The target is a CopG family transcriptional regulator from Nocardia, and the binder is a 125-residue nanobody, numbered sequentially along its chain.

Target sequence: MALIEIEDLPASTADVLGRRARAAGMPVVAYIRRELTALAGRRVPIDTVVEFLDAERPDQPGPEIDSDAMVLLNTYDLPADAWSMLARRAAATGLPLSDYVRQELITLARRSTIDDLVQEFREAKQQDPSLDIDLDAIVSAIRSVRGQ

Starting nanobody: DVQLVESGGGLVQPGGSLRLSCAASGFISSIIKEGWFRQAPGKEREFIGAIRVKSGSTYYAISERGRFTISRDNSKNTLYLQMNSLRPEDTAVYYCAAAARRLDSSGYLIIQVYWGQGTLVTVSS

Predicted structure:
Amino acid sequence: MALIEIEDLPASTADVLGRRARAAGMPVVAYIRRELTALAGRRVPIDTVVEFLDAERPDQPGPEIDSDAMVLLNTYDLPADAWSMLARRAAATGLPLSDYVRQELITLARRSTIDDLVQEFREAKQQDPSLDIDLDAIVSAIRSVRGQ
Amino acid sequence: DVQLVESGGGLVQPGGSLRLSCAASGFISSIIKEGWFRQAPGKEREFIGAIRVKSGSTYYAISERGRFTISRDNSKNTLYLQMNSLRPEDTAVYYCAAAARRLDSSGYLIIQVYWGQGTLVTVSS
């Protein structure tokens, strides 16, 4: 898998993100760019603290940008508003931006979805074709549990 | 090193009013702003509004429609939230918060947020 450019990212996280990128038909860097941009655009609980802090945001005294944050900027080419939102959330959490992004990618990888579960079963079938895996039945069972 | 204690919560009827207080103690000279939040059962914490300690200027969450007023008594280091025209939807635990300048372990200046314990407001007939 291509290098993700995030120091100390767990191998399990990198593996999950790589599998999702392959399923989406894109390089892992493009996939992570998309997911970080989407994260920046959606409402999250820390945003209440960002609101509290924002009136002290002058024209340009943003948080200090460390060398790891510069690597992230250069690697993912995030839109300026996404970058600004993630930086504000990192400050509200009390983390450097690189640590904040690492934590969010770990959280993203832990989320279980029907598509991830189906892909895990599909990969198991490919490695051992004798497995009796009915993907349609698995999807139906998972939806039934979620529907309750 | 900053302690916040809310008081003034309780049971109030719809349409009623209540004033919450938040007393700050400890390293209060580092505080640059104070604010109010609330959290209803089963919901995310919600920002209400804040006051800048030096200037006394206030700002409120975009969803707030003017039923709540924030003020501060600098001589008592006490933040207030005046709540008017209360509705059952205002039932929540109300928290005060303070943003303070601090130095981290590496010597960088950061803003740290401190929280009170919360005070329960119940709006019910």

The site centres on a target helix carrying F52, whose ring is surrounded by the binder's K33, F37, F47, A50, A97, A99 and V113. Binder Y59 hydrogen-bonds to that residue's backbone, and binder W115 rests against target V49. All structures and outcomes here are computed predictions, with no experimental check. Each step mutates the parent sequence, meaning the best nanobody so far, and is judged against it.

## Step 1: G35V and Y108K

Taken together, G35V and Y108K appear to disfavor predicted binding strongly. Binder G35 in CDR1 grazes target F52 and binder Y108 in CDR3 grazes target E64, but the mutant cannot be placed reliably. Valine may crowd the phenyl ring. The parent sequence stays.

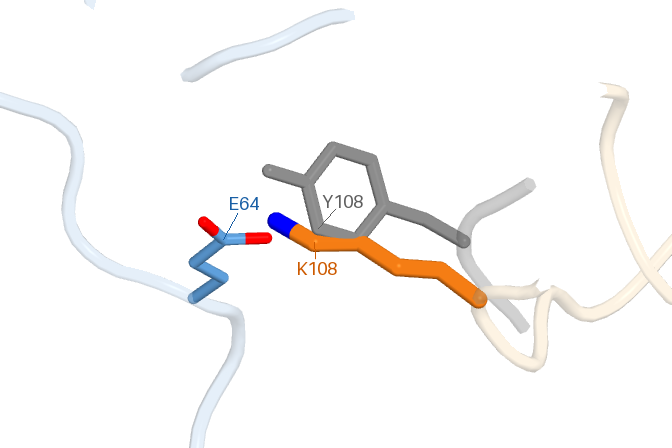
Y108K overlaid on the parent's pose near target E64, with the old side chain gray, the new one orange and the target blue. Here and below, any dashes link polar atoms that lie close in one sampled model; the description keeps to bonds found in a majority of the models.

## Step 2: K33W, A97M and V113M

K33W, A97M and V113M are predicted to destabilize the complex severely and are dropped. All three original side chains touch target F52, and enlarging them leaves no dependable binding mode, plausibly because they fill the space its ring needs.

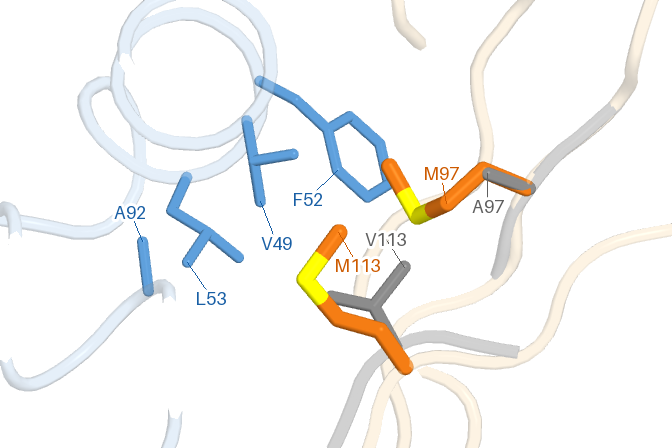
V113M and A97M overlaid on the parent's pose, beside target V49, F52 and L53.

## Step 3: I32F and I111W

Following I32F and I111W, predicted binding is enhanced. Binder position 32, previously without a steady partner, now meets target Q60. In CDR3, where isoleucine only brushed target L53, tryptophan lies against target L53, G62 and P63 and hydrogen-bonds to the P61 backbone. Binder R101, Y108 and L109 also gain contacts. The aromatics seem to extend the interface onto the loop beyond the helix, and both join the parent sequence.

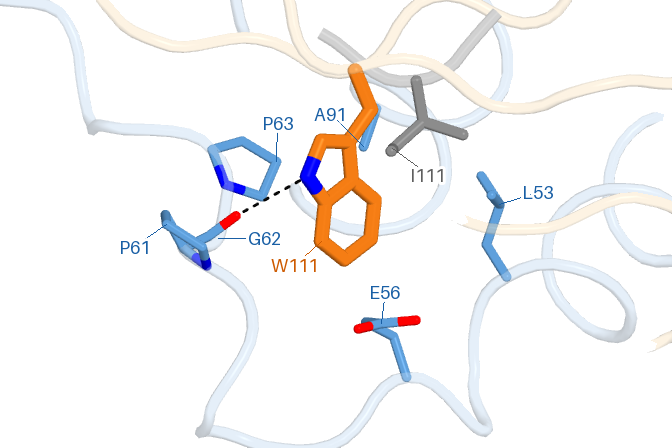
I111W with target L53, P61, G62 and P63.

## Step 4: G35W and A99L

As a pair, G35W and A99L appear highly unfavorable for modelled binding and are discarded. Both small residues border target F52, and their bulky replacements leave no credible complex, again suggesting an overfilled pocket.

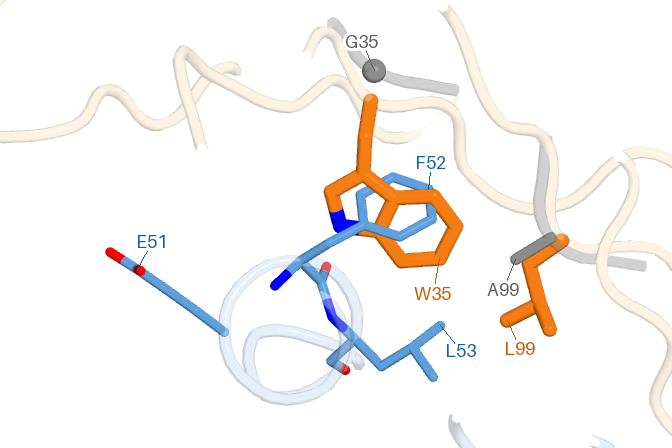
A99L and G35W superimposed on the parent's pose, with target E51, F52 and L53.

## Step 5: Y59F, A98G and R101Q

Y59F, A98G and R101Q leave the complex's predicted stability about unchanged. Removing the CDR2 tyrosine's hydroxyl costs the hydrogen bond to target F52 but preserves contact with target A55, so that bond looks dispensable. Binder position 98 remains marginal, while binder Q101 trades a hydrogen bond with target Q60 for one with the target P61 backbone. None is kept.

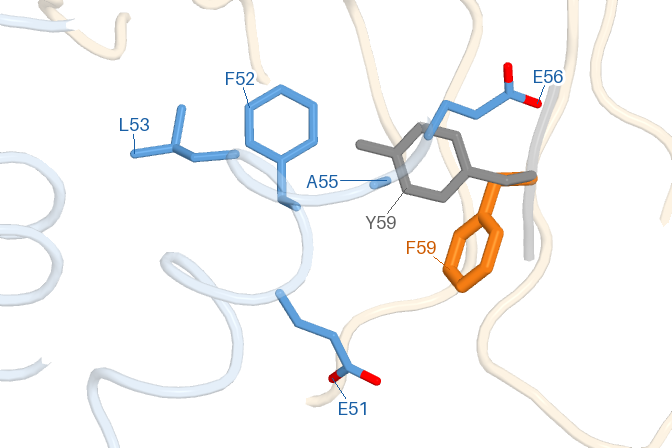
Y59F beside target F52 and A55.

## Step 6: R52Y and W111Q

After R52Y and W111Q, predicted binding is sharply reduced. Binder position 52, in CDR2, loses its hydrogen bond to the target A55 backbone. Binder Q111 only skims target L53, A91 and G94, giving up the indole's hold on the loop. Either loss could matter, and the parent sequence stands.

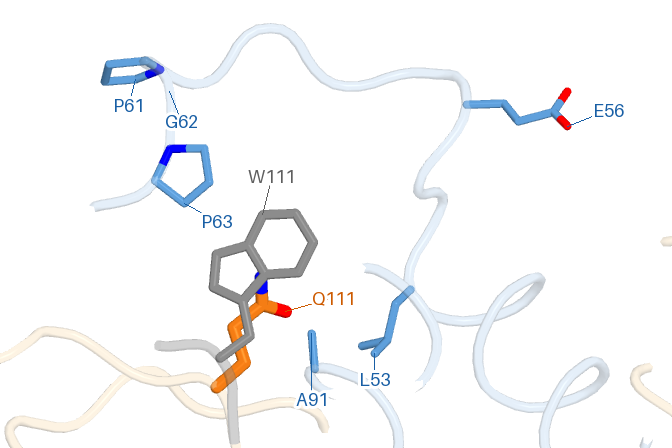
W111Q with target L53, P61, P63 and A91.

## Step 7: K54N, A98Y and R101L

In combination, K54N, A98Y and R101L appear to weigh heavily against predicted binding and are rejected. None of the new side chains holds a steady contact, and leucine cannot replace arginine's hydrogen bond to target Q60. Binder W111 also slips off target G62 and P63, suggesting a wider shift of CDR3.

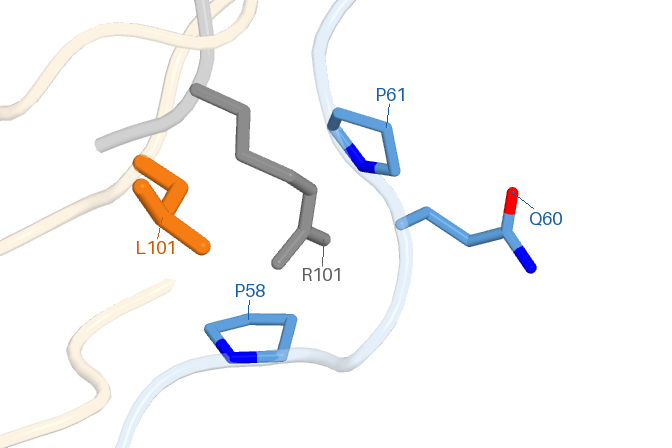
R101L near target P58, Q60 and P61.

## Step 8: K33L and A97W

K33L and A97W greatly destabilize the modelled complex, and neither is retained. In the parent, binder K33 lies against target F52 and hydrogen-bonds to the backbone of target F52 and L53. Leucine has no side-chain donor, and tryptophan may crowd the ring, though the mutant's placement is too uncertain to tell.

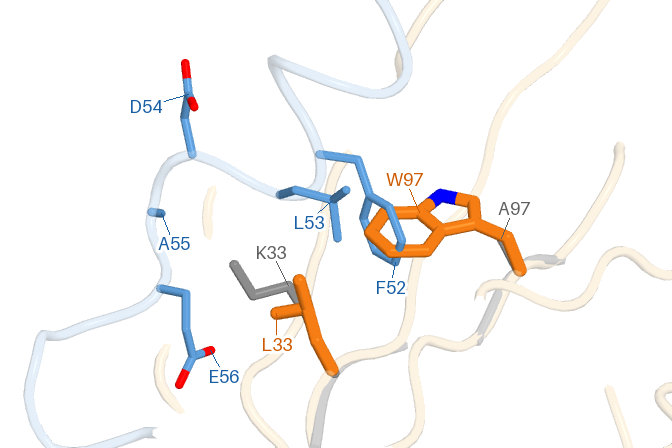
K33L and A97W laid onto the parent's pose, with target F52, L53 and A55.

## Step 9: R101Y and W111I

With R101Y and W111I, computed binding falls steeply. Binder Y101 still touches target P61 but lacks the bond to target Q60, and binder I111 merely grazes target L53 and A91. Isoleucine is probably too small to bridge helix and loop. The parent sequence is unchanged.

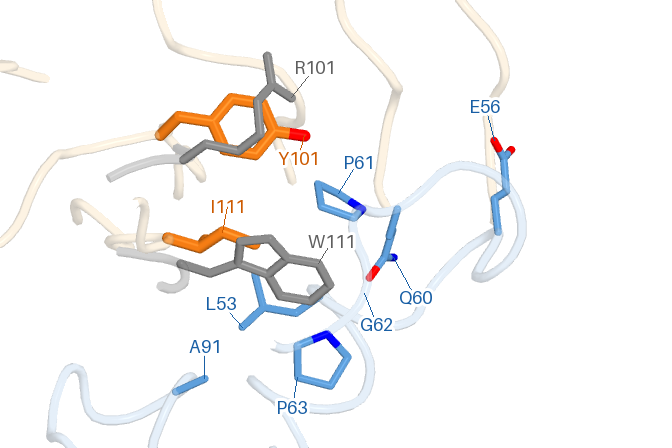
W111I and R101Y with target L53, Q60, P61 and P63.

## Step 10: F32H, K33Y and Y59N

Together, F32H, K33Y and Y59N appear to disfavor predicted binding strongly and are set aside. The original residues supply packing against target Q60, F52 and A55, plus hydrogen bonds to the helix backbone. The mutant has no trustworthy docking, so its contacts cannot identify a cause.

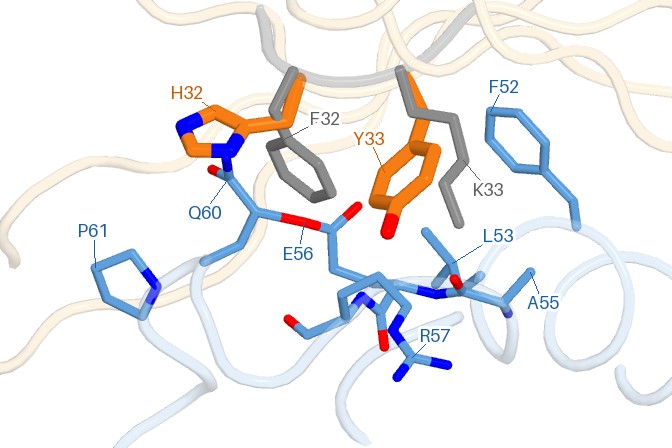
K33Y and F32H overlaid on the parent's pose, near target F52, L53 and Q60.

## Step 11: K33L and A99M

K33L and A99M are expected to destabilize the complex markedly and are not adopted. Both positions originally contact target F52, and no reliable arrangement emerges after mutation. As in step 8, the lost amine and the added bulk are both plausible causes.

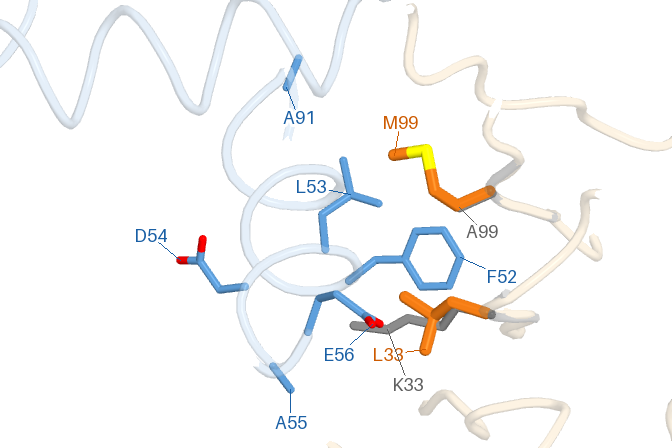
K33L and A99M superimposed on the parent's pose, with target F52, L53 and A55.

## Step 12: R52N and L109E

Following R52N and L109E, predicted binding is essentially unaltered. Binder N52 gives up the bond to the target A55 backbone, while binder K33 gains one. In CDR3, E109 loses leucine's packing against target P61 and E64 but keeps its main-chain hydrogen bonds to the latter, which may be what counts here. The parent sequence stays.

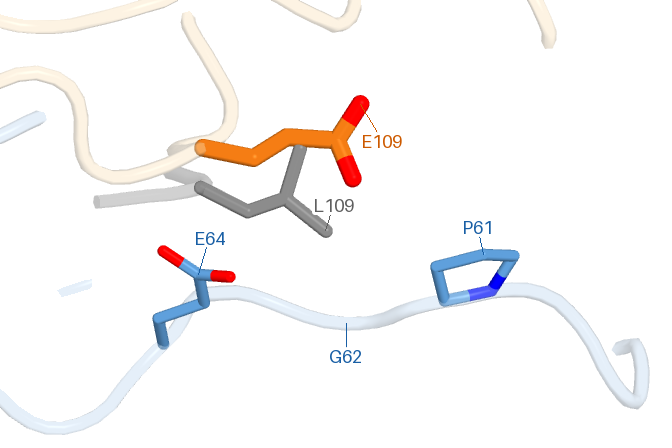
L109E beside target P61, G62 and E64.

## Step 13: Y108K, L109E and W111I

As a set, Y108K, L109E and W111I appear to disfavor modelled binding and are dropped. Binder K108 replaces tyrosine's packing with a salt bridge to target D66, but binder E109 now has no steady contact and binder I111 touches only lightly. The new charge pair apparently cannot offset the looser hold on the loop.

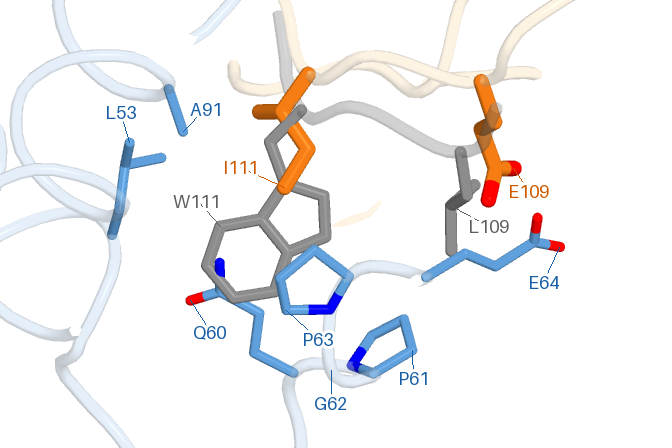
W111I and L109E with target L53, P61, P63 and E64.

## Step 14: F32N and K33L

F32N and K33L severely destabilize the predicted complex and are discarded. They remove the ring against target Q60 and the amine that bonds to the helix backbone, leaving the nanobody without a convincing placement. Neither adds bulk, so lost interactions are a likelier explanation than crowding.

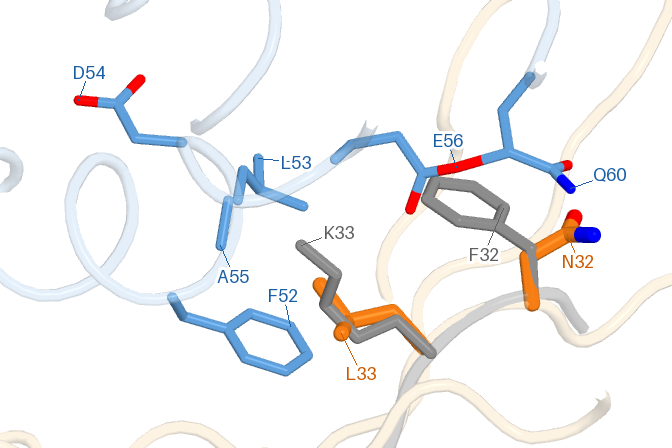
K33L and F32N laid onto the parent's pose, near target F52, L53 and Q60.

## Step 15: Y108L and L109T

After Y108L and L109T, predicted binding is stronger. Binder L108 contacts target E64 and D66 as tyrosine did, and binder T109 keeps the main-chain bonds to target E64 while releasing target P61. Threonine may suit this extended backbone pairing, but the contacts do not clearly explain the gain. Both enter the parent sequence.

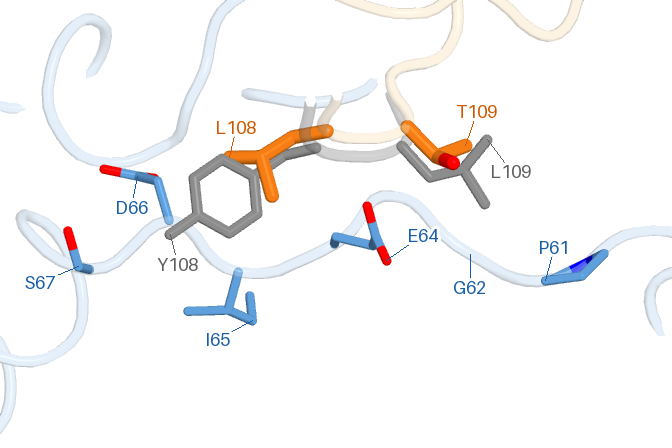
L109T and Y108L with target P61, E64 and D66.

## Step 16: R52N, R101N and D104L

Taken together, R52N, R101N and D104L appear to favor predicted binding. Binder N52 only brushes target D59, where arginine packed, but binder N101 turns what had become a glancing contact with target Q60 into a hydrogen bond. In CDR3, L104 settles against target P96, a nonpolar ring that aspartate scarcely reached. Binder Y59 and W111 lose their bonds to the target backbone. Credit cannot be divided, and all three mutations are carried forward.

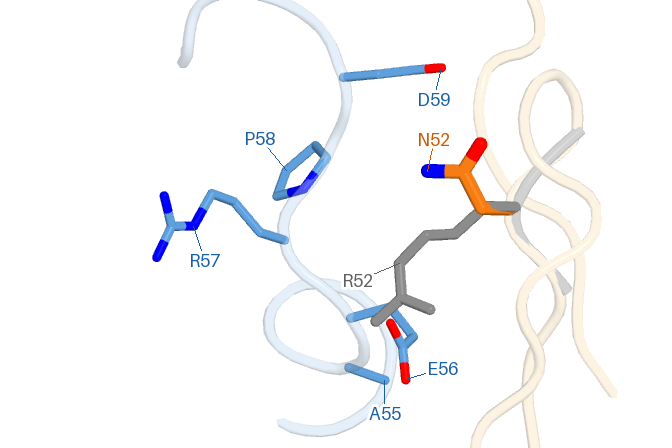
R52N near target R57, P58 and D59.

## Step 17: T109E and W111I

T109E and W111I greatly destabilize the computed complex and are rejected. Binder E109 loses the hydrogen bonds to target E64, and binder I111 keeps target L53 but lets go of target P58, G62 and P63. Since glutamate is tolerated in step 12, losing tryptophan is the likelier cause.

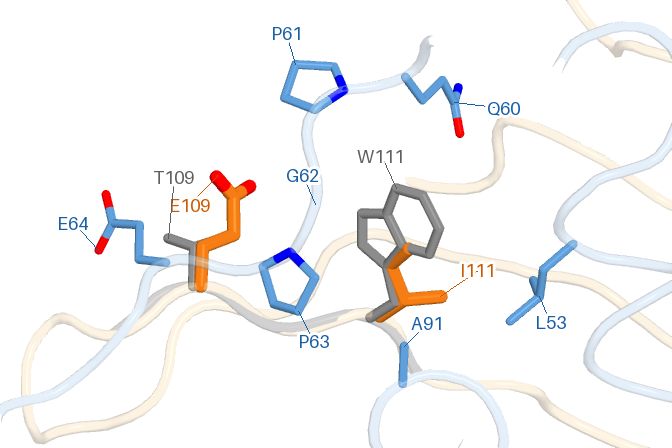
W111I and T109E with target L53, G62, P63 and E64.

## Step 18: G35M, W111I and V113F

With G35M, W111I and V113F, predicted binding is much reduced, and the parent sequence stands. Two binder residues bordering target F52 grow while the tryptophan spanning helix and loop shrinks. No reliable complex results, consistent with both crowding and lost packing.

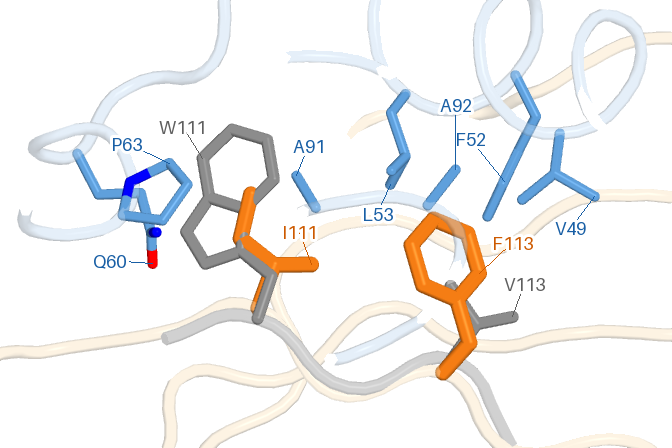
W111I and V113F overlaid on the parent's pose, with target F52, L53 and P63.

## What this target wants

The best design comes from step 16. It carries I32F, R52N, R101N, D104L, Y108L, L109T and I111W, and is predicted to bind far better than the start, with a confidently modelled interface.

Final nanobody: DVQLVESGGGLVQPGGSLRLSCAASGFISSIFKEGWFRQAPGKEREFIGAINVKSGSTYYAISERGRFTISRDNSKNTLYLQMNSLRPEDTAVYYCAAAANRLLSSGLTIWQVYWGQGTLVTVSS

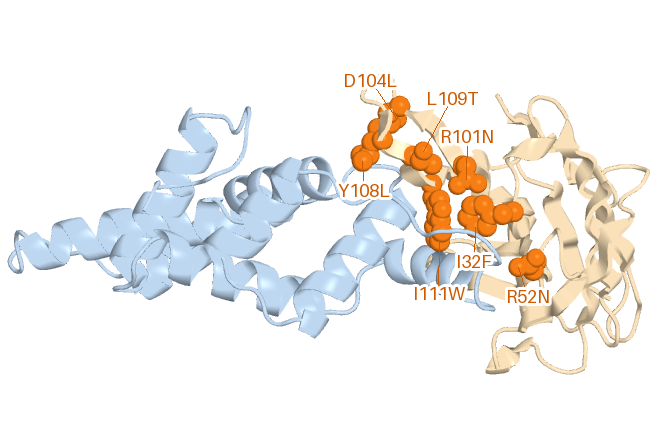
The final complex, with the target pale blue, the binder pale orange and side chains that differ from the start as orange spheres.

The predictions favor a pocket for target F52, lined by binder F37 and F47 and the small G35, A50, A97, A99 and V113. They also favor lysine at binder position 33, where it can both flank the ring and hydrogen-bond to the target backbone.

Beyond the helix, they favor aromatics at binder positions 32 and 111, especially a tryptophan reaching from target L53 to P63. The best model also has a small polar residue at binder 101 for target Q60, main-chain pairing from binder 109 to target E64, and aliphatic side chains at binder 104, 108 and 110 around target P96.

The predictions argue against replacing binder K33 or W111 and against enlarging binder positions 35, 97, 99 or 113. Every variant that does so fares worse, although none of these mutations is tested alone.